Q: The target is a muconolactone isomerase domain-containing protein from Alphaproteobacteria: MKFFVIGKRKESIKPEQFAEYLDLEAELAIQLFREEFIRELYSIKGGKGACMVIEAKDENEIKEKLSVLPFVKNNYLDIEIIEVKPYRGFM

The starting design is a 67-residue minibinder: MPLRYSEEEITALAHRIDAPIAREMYREAQAAAKARGEEEYDVDGLIDPLRPIREAIYDELFRRLNG

Predicted starting complex, target first:
């Protein structure tokens, strides 16, 4: 199943705290992409977080696999998970 | 031959070294952004400069502790 996942930096988290994990977060996110779990990944402008298209069985798998990411592990993000389906109106 | 330190352990040690560097690099970038009239530096701009720093620290730690 496909999910759209939005992770926004919490207002209480300073950009310096994000900077500390940026490269490690990117490296681990690339690994999840290579596993075909993360299918698309976009940065929110201004360094405020990320949007993802995820292929997963359910929300529990998403929460479990994303928990390896430093921003998730350290509770830096407000995370929203939306199950989606193909839009068929433009065929 | 088993490694004395796992890759995860070396990554954690490397992070303890590069995190203060990343924090200072952000402070410098933020000060420059403010001088240009910007409110906040886009922290994503630090990914490329930080990658070689973290990789160099990781490689040196791996070599010295496992080599």

How does it sit?

A: Its first helix lies along the target's stretch from Pro15 to Leu24. In the following loop, binder Glu40 pairs with target Arg9 and Lys48. The second helix sets Val43 and Ile47 against target Leu22, while its Arg51 and Arg54 form salt bridges to target Asp23. All structures and outcomes here come from computation, not experiment.

Q: Up, down or flat: how does A22E affect binding?

A: Sharply down, in the prediction. Binder Ala22 rests against target Ala19, and the mutant has no reliable pose. Glutamate is probably too large for that close fit.

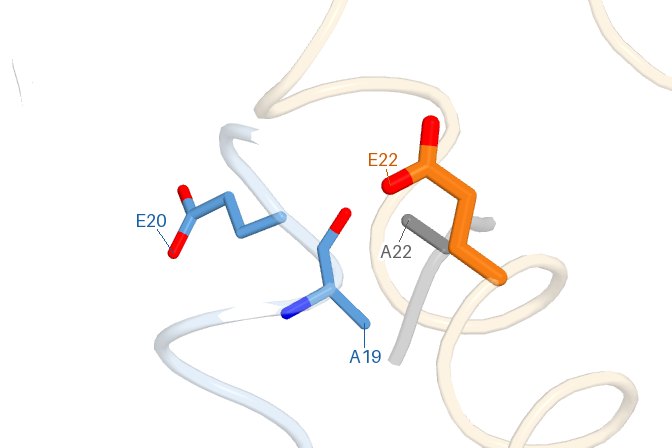
A22E near target Ala19 and Glu20, with the old side chain gray, the new one orange and target residues blue. Each close-up shows one of several predicted models, with close polar atoms joined by dashes; the text follows the consensus of the predictions, so the two can differ.

Q: Is the binder worse after K34I than the running best?

A: No, it is predicted to bind about the same. Neither side chain keeps contact with the target. Binder Glu40 loses its contact with target Pro15, apparently at little cost. The starting design stays.

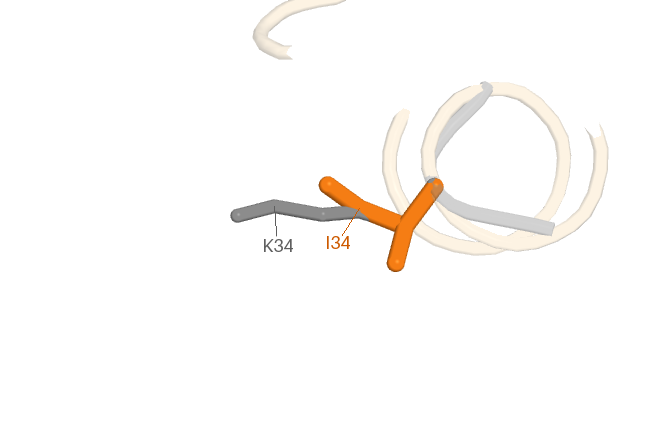
K34I, with no target residue close enough to draw.

Q: With D18L/E40L/R51L/R54K, should we expect improvement?

A: No, expect a steep decline. No dependable pose emerges. Leucine cannot make the salt bridges of binder Glu40 and Arg51, a plausible cause, though no substitution is isolated.

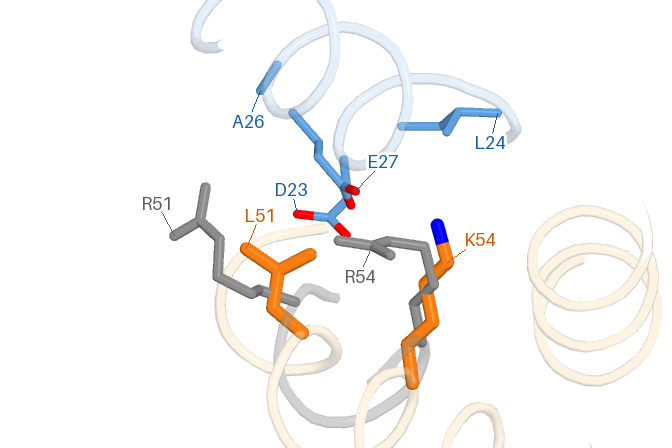
R54K and R51L on the earlier design's pose, near target Asp23 and Glu27.

Q: A verdict on H15Y/R23A: tighter, looser or the same?

A: Tighter, as modelled, and it becomes the running best. Binder His15 hydrogen-bonds to the backbone of target Glu20, whereas the larger tyrosine lies against target Asp23, Leu24 and Glu27. Binder Ala23 still touches target Glu20, without arginine's salt bridge. Binder Arg51 loses target Asp23, and binder Asp18 now sits near that like charge. The new packing may outweigh these costs, but either substitution could be responsible.

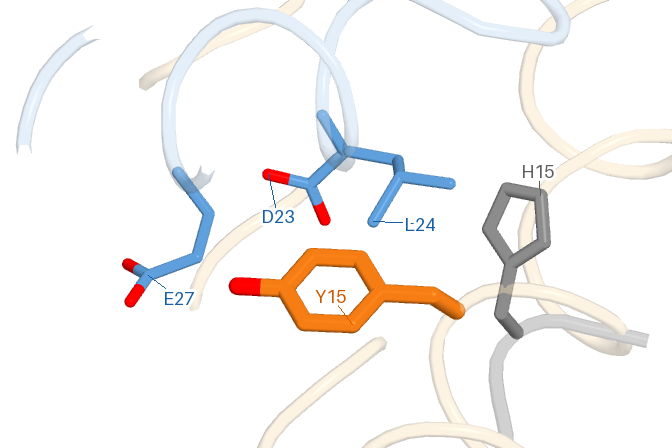
H15Y, with the old binder laid onto the new pose, near target Asp23, Leu24 and Glu27.

Q: Does A22W/D42H reduce affinity?

A: Yes, predicted affinity falls greatly, and the binder cannot be placed reliably. Tryptophan may crowd target Ala19, while histidine may disturb binder Asp42's hydrogen bonds to the target's glycine loop.

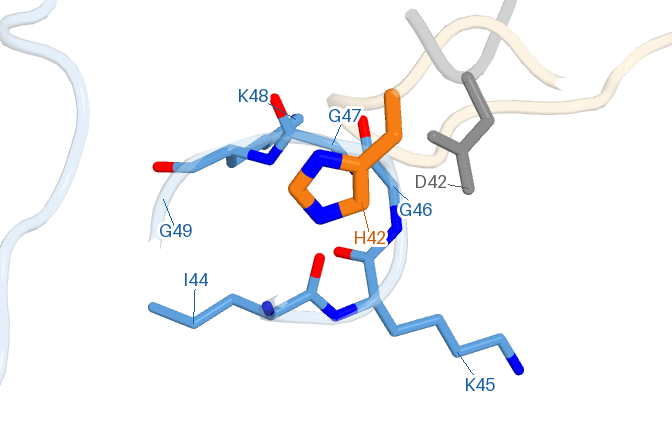
D42H on the earlier design's pose, near target Gly46, Gly47 and Lys48.

Q: Up, down or flat for Y15T/A19S/R27Y/L50A?

A: Far down, by prediction, with no settled pose. Binder Tyr15 loses its ring, and binder Ala19, against target Glu20, turns polar. These may matter more than binder Arg27 and Leu50, which only graze the target.

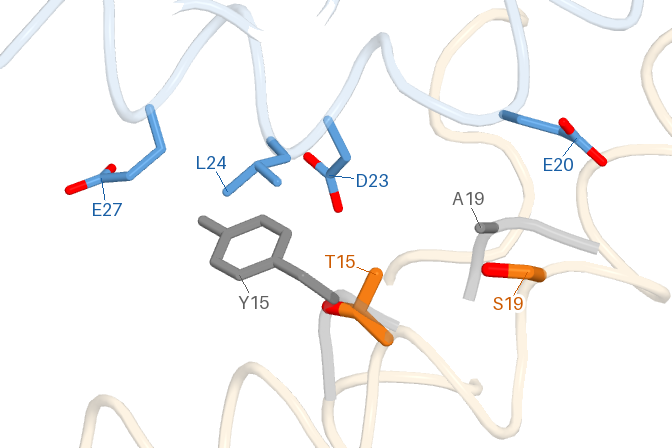
Y15T and A19S on the earlier design's pose, near target Glu20, Asp23, Leu24 and Glu27.

Q: Does Y15Q/E39D bind worse than the running best?

A: Yes, it is predicted to bind much worse, and its placement is uncertain. Binder Glu39 has no lasting contact, so losing the tyrosine's packing seems the likelier cause.

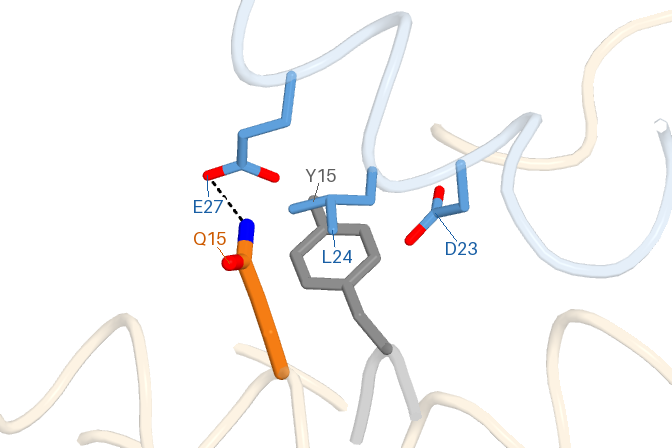
Y15Q near target Asp23, Leu24 and Glu27.

Q: Should we expect T11S to improve the binder?

A: Yes, improvement is expected, and it carries forward. Binder Thr11 lost target Leu24 with H15Y/R23A, and serine makes no steady contact either, so the contacts do not explain the gain.

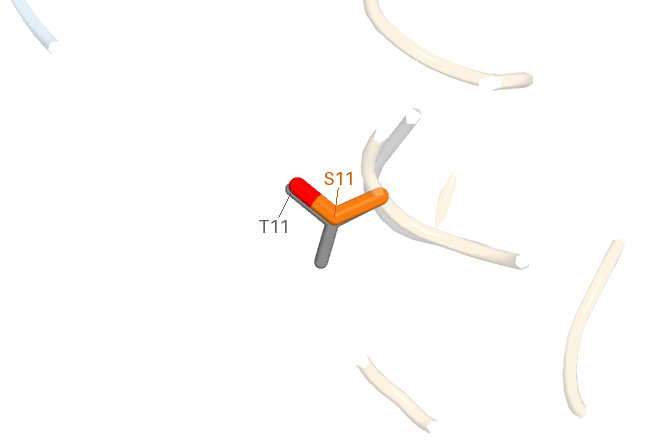
T11S, with no target residue within drawing range.

Q: Tighter, looser or the same with D18Q/E39D/Y41V/I47A?

A: Much looser, as computed, with no trustworthy pose. Glutamine removes a like charge near target Asp23, but alanine shortens the side chain covering target Leu22. The two loop residues have no steady contacts, though changing them might reshape the binder's loop.

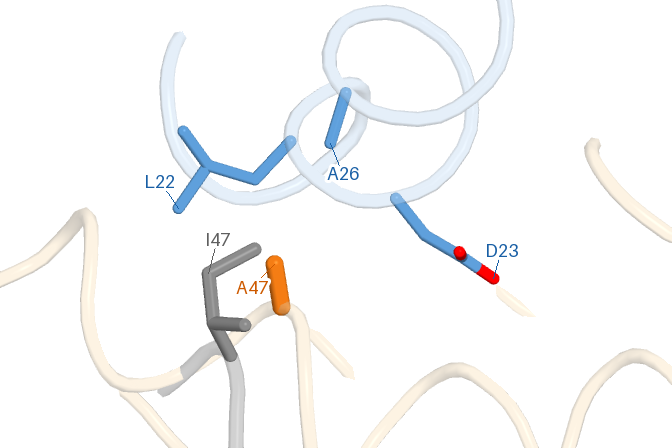
I47A near target Leu22, Asp23 and Ala26.

Q: Does R4P reduce affinity?

A: Yes, modelled affinity drops steeply. Neither residue holds the target. Binder Val43 loses target Gly47, but that hardly explains so large a fall.

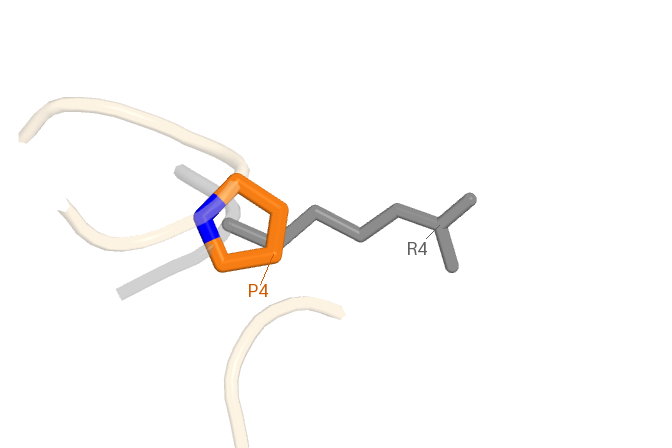
R4P, with no target residue near enough to show.

Q: Up, down or flat for D18L alone?

A: Up, in the prediction, and it joins the running best. Binder Asp18 sits near the equally negative target Asp23, whereas leucine packs against it, probably replacing repulsion with useful contact. Binder Val43 gains target Phe18, while binder Tyr15 loses target Glu27 and binder Tyr26 loses target Ala19. D18L also appears in an earlier losing combination, so a group's result need not apply to each member.

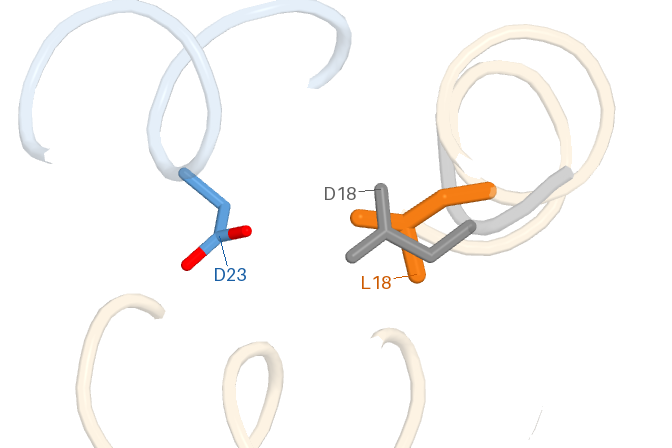
D18L beside target Asp23.

Q: Is the binder worse after V43I?

A: Yes, it is predicted to bind worse. Both side chains touch target Phe18, Ala19 and Gly47. The extra carbon gains no new partner and may crowd a site that valine already fills.

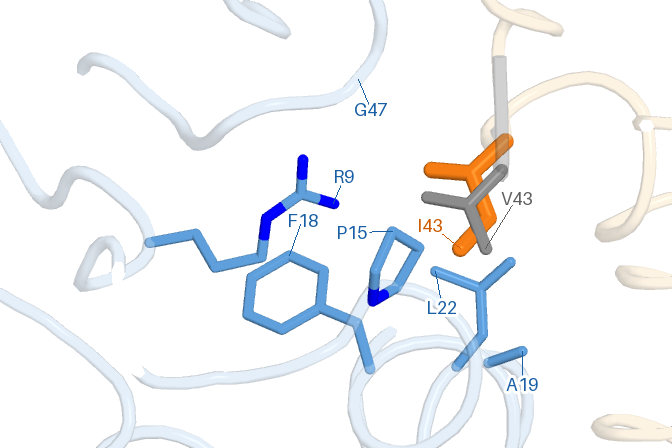
V43I near target Pro15, Phe18, Ala19, Leu22 and Gly47.

Q: Should R4P/D48P bring improvement?

A: No, expect a large decline. Neither original residue holds the target, yet no reliable pose remains. Proline lacks a backbone hydrogen-bond donor and might distort the binder's second helix at position 48, though R4P could contribute.

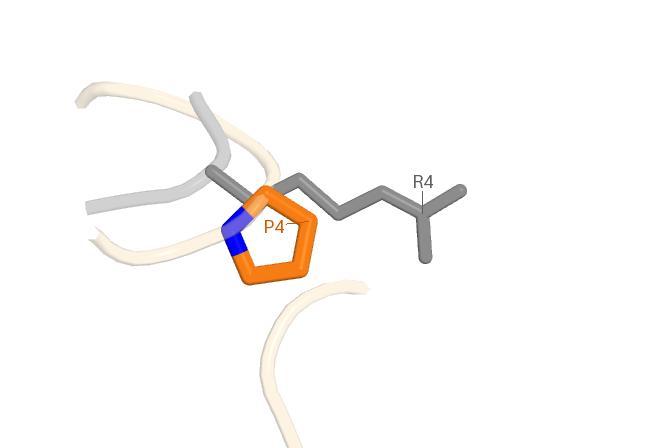
R4P, with no target residue in drawing range.

Q: Your verdict on A22W/I47V?

A: Far looser, as modelled, without a convincing pose. Tryptophan again replaces the small side chain facing target Ala19, suggesting crowding. Valine may also reduce binder Ile47's packing against target Leu22 and Asp23.

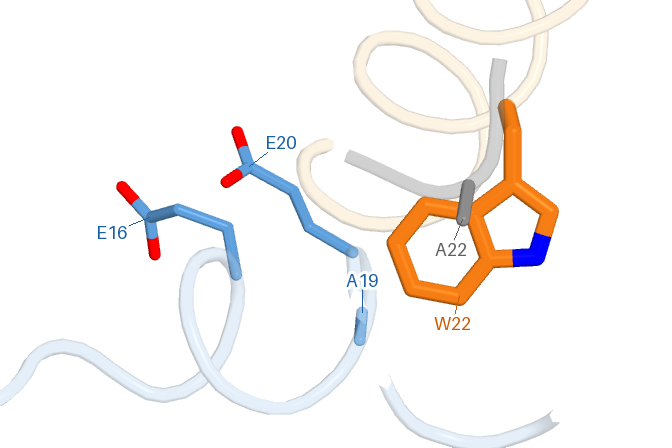
A22W on the earlier design's pose, near target Glu16, Ala19 and Glu20.

Q: Does R4P/I47A reduce affinity?

A: No, predicted affinity seems steady, and the running best stays. Binder Ile47 contacts target Leu22 and Asp23, while alanine merely brushes Leu22, so that packing looks dispensable here. The contacts do not explain why R4P is now tolerated.

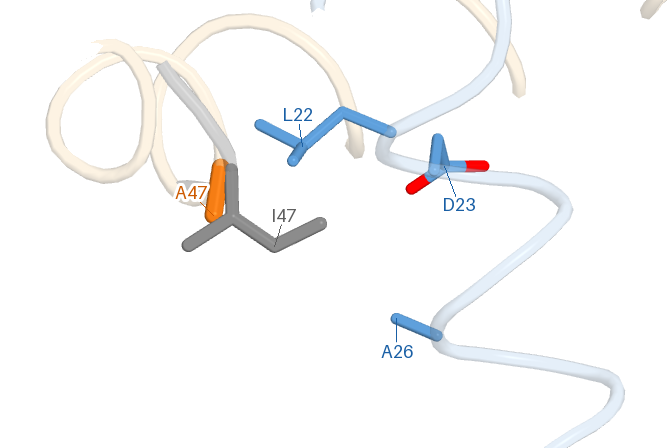
I47A beside target Leu22, Asp23 and Ala26.

Q: Up, down or flat for P2E/Y15N/R16E/Q30D?

A: Up, as computed, making this mutant the running best. Binder Tyr15 hydrogen-bonds to target Asp23, whereas asparagine bonds to the backbone of target Glu20 and still touches Leu24. Binder Arg51 regains its salt bridge to target Asp23, and binder Val43 reaches target Pro15. The other substituted positions make no steady contact before or after, so asparagine is a plausible contributor, but its effect is not isolated.

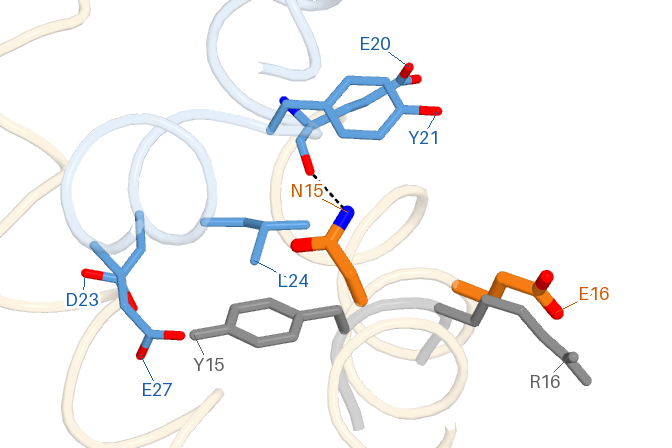
Y15N and R16E near target Glu20, Tyr21, Asp23, Leu24 and Glu27.

Q: Is the binder worse after A22V/Y26A/R27K/R51H than the running best?

A: Yes, it is predicted to bind far worse, with no dependable pose. Valine may crowd target Ala19, and alanine removes the ring that binder Tyr26 lays against target Pro15 and Glu16. Histidine, shorter and mostly uncharged, is unlikely to keep binder Arg51's salt bridge to target Asp23. Binder Arg27 only grazes target Glu16, so lysine probably matters less, though the four effects cannot be separated.

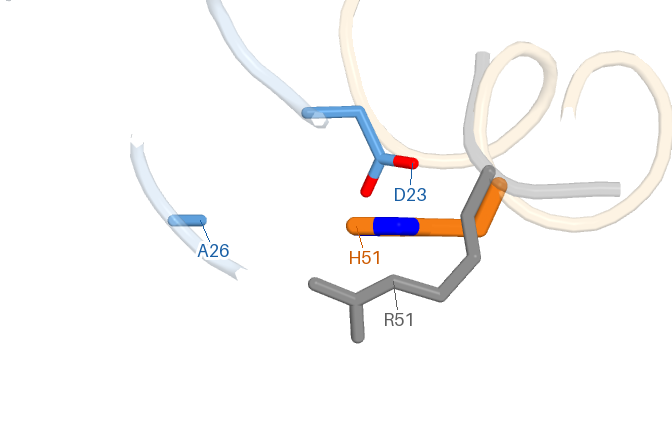
R51H on the earlier design's pose, near target Asp23 and Ala26.

Q: Which design is best overall?

A: The one carrying P2E/T11S/H15N/R16E/D18L/R23A/Q30D: MELRYSEEEISALANEILAPIAAEMYREADAAAKARGEEEYDVDGLIDPLRPIREAIYDELFRRLNG

It is predicted to bind far better than the start, with a confidently modelled interface.

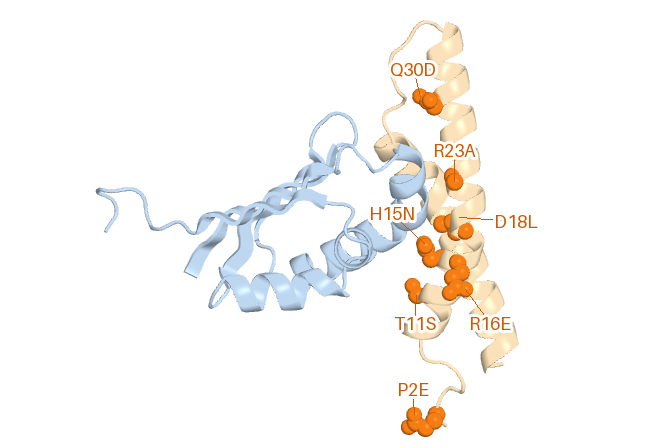
The final complex, with the target pale blue, the binder pale orange and side chains that differ from the start as orange spheres.

Q: What does this target want from a binder?

A: The predictions favor matched charges: binder Glu40 against target Arg9 and Lys48, binder Arg51 and Arg54 against the target's acidic Asp23 and Glu27 patch, and leucine instead of aspartate at binder position 18.

They also favor compact side chains where the surfaces meet closely: binder Ala22 against target Ala19, and binder Val43 among target Pro15, Phe18, Ala19 and Gly47. The best design keeps binder Ala19 and Ala23 over target Glu20, and binder Tyr26 over target Pro15 and Glu16. Its Asn15 and Asp42 hydrogen-bond to the target's backbone, although none of these five binder residues is tested alone.

The predictions argue against enlarging binder positions 22 and 43 and, less certainly, against removing the salt bridges of binder Glu40 and Arg51 together, placing threonine or glutamine at binder position 15, or adding proline at binder position 48.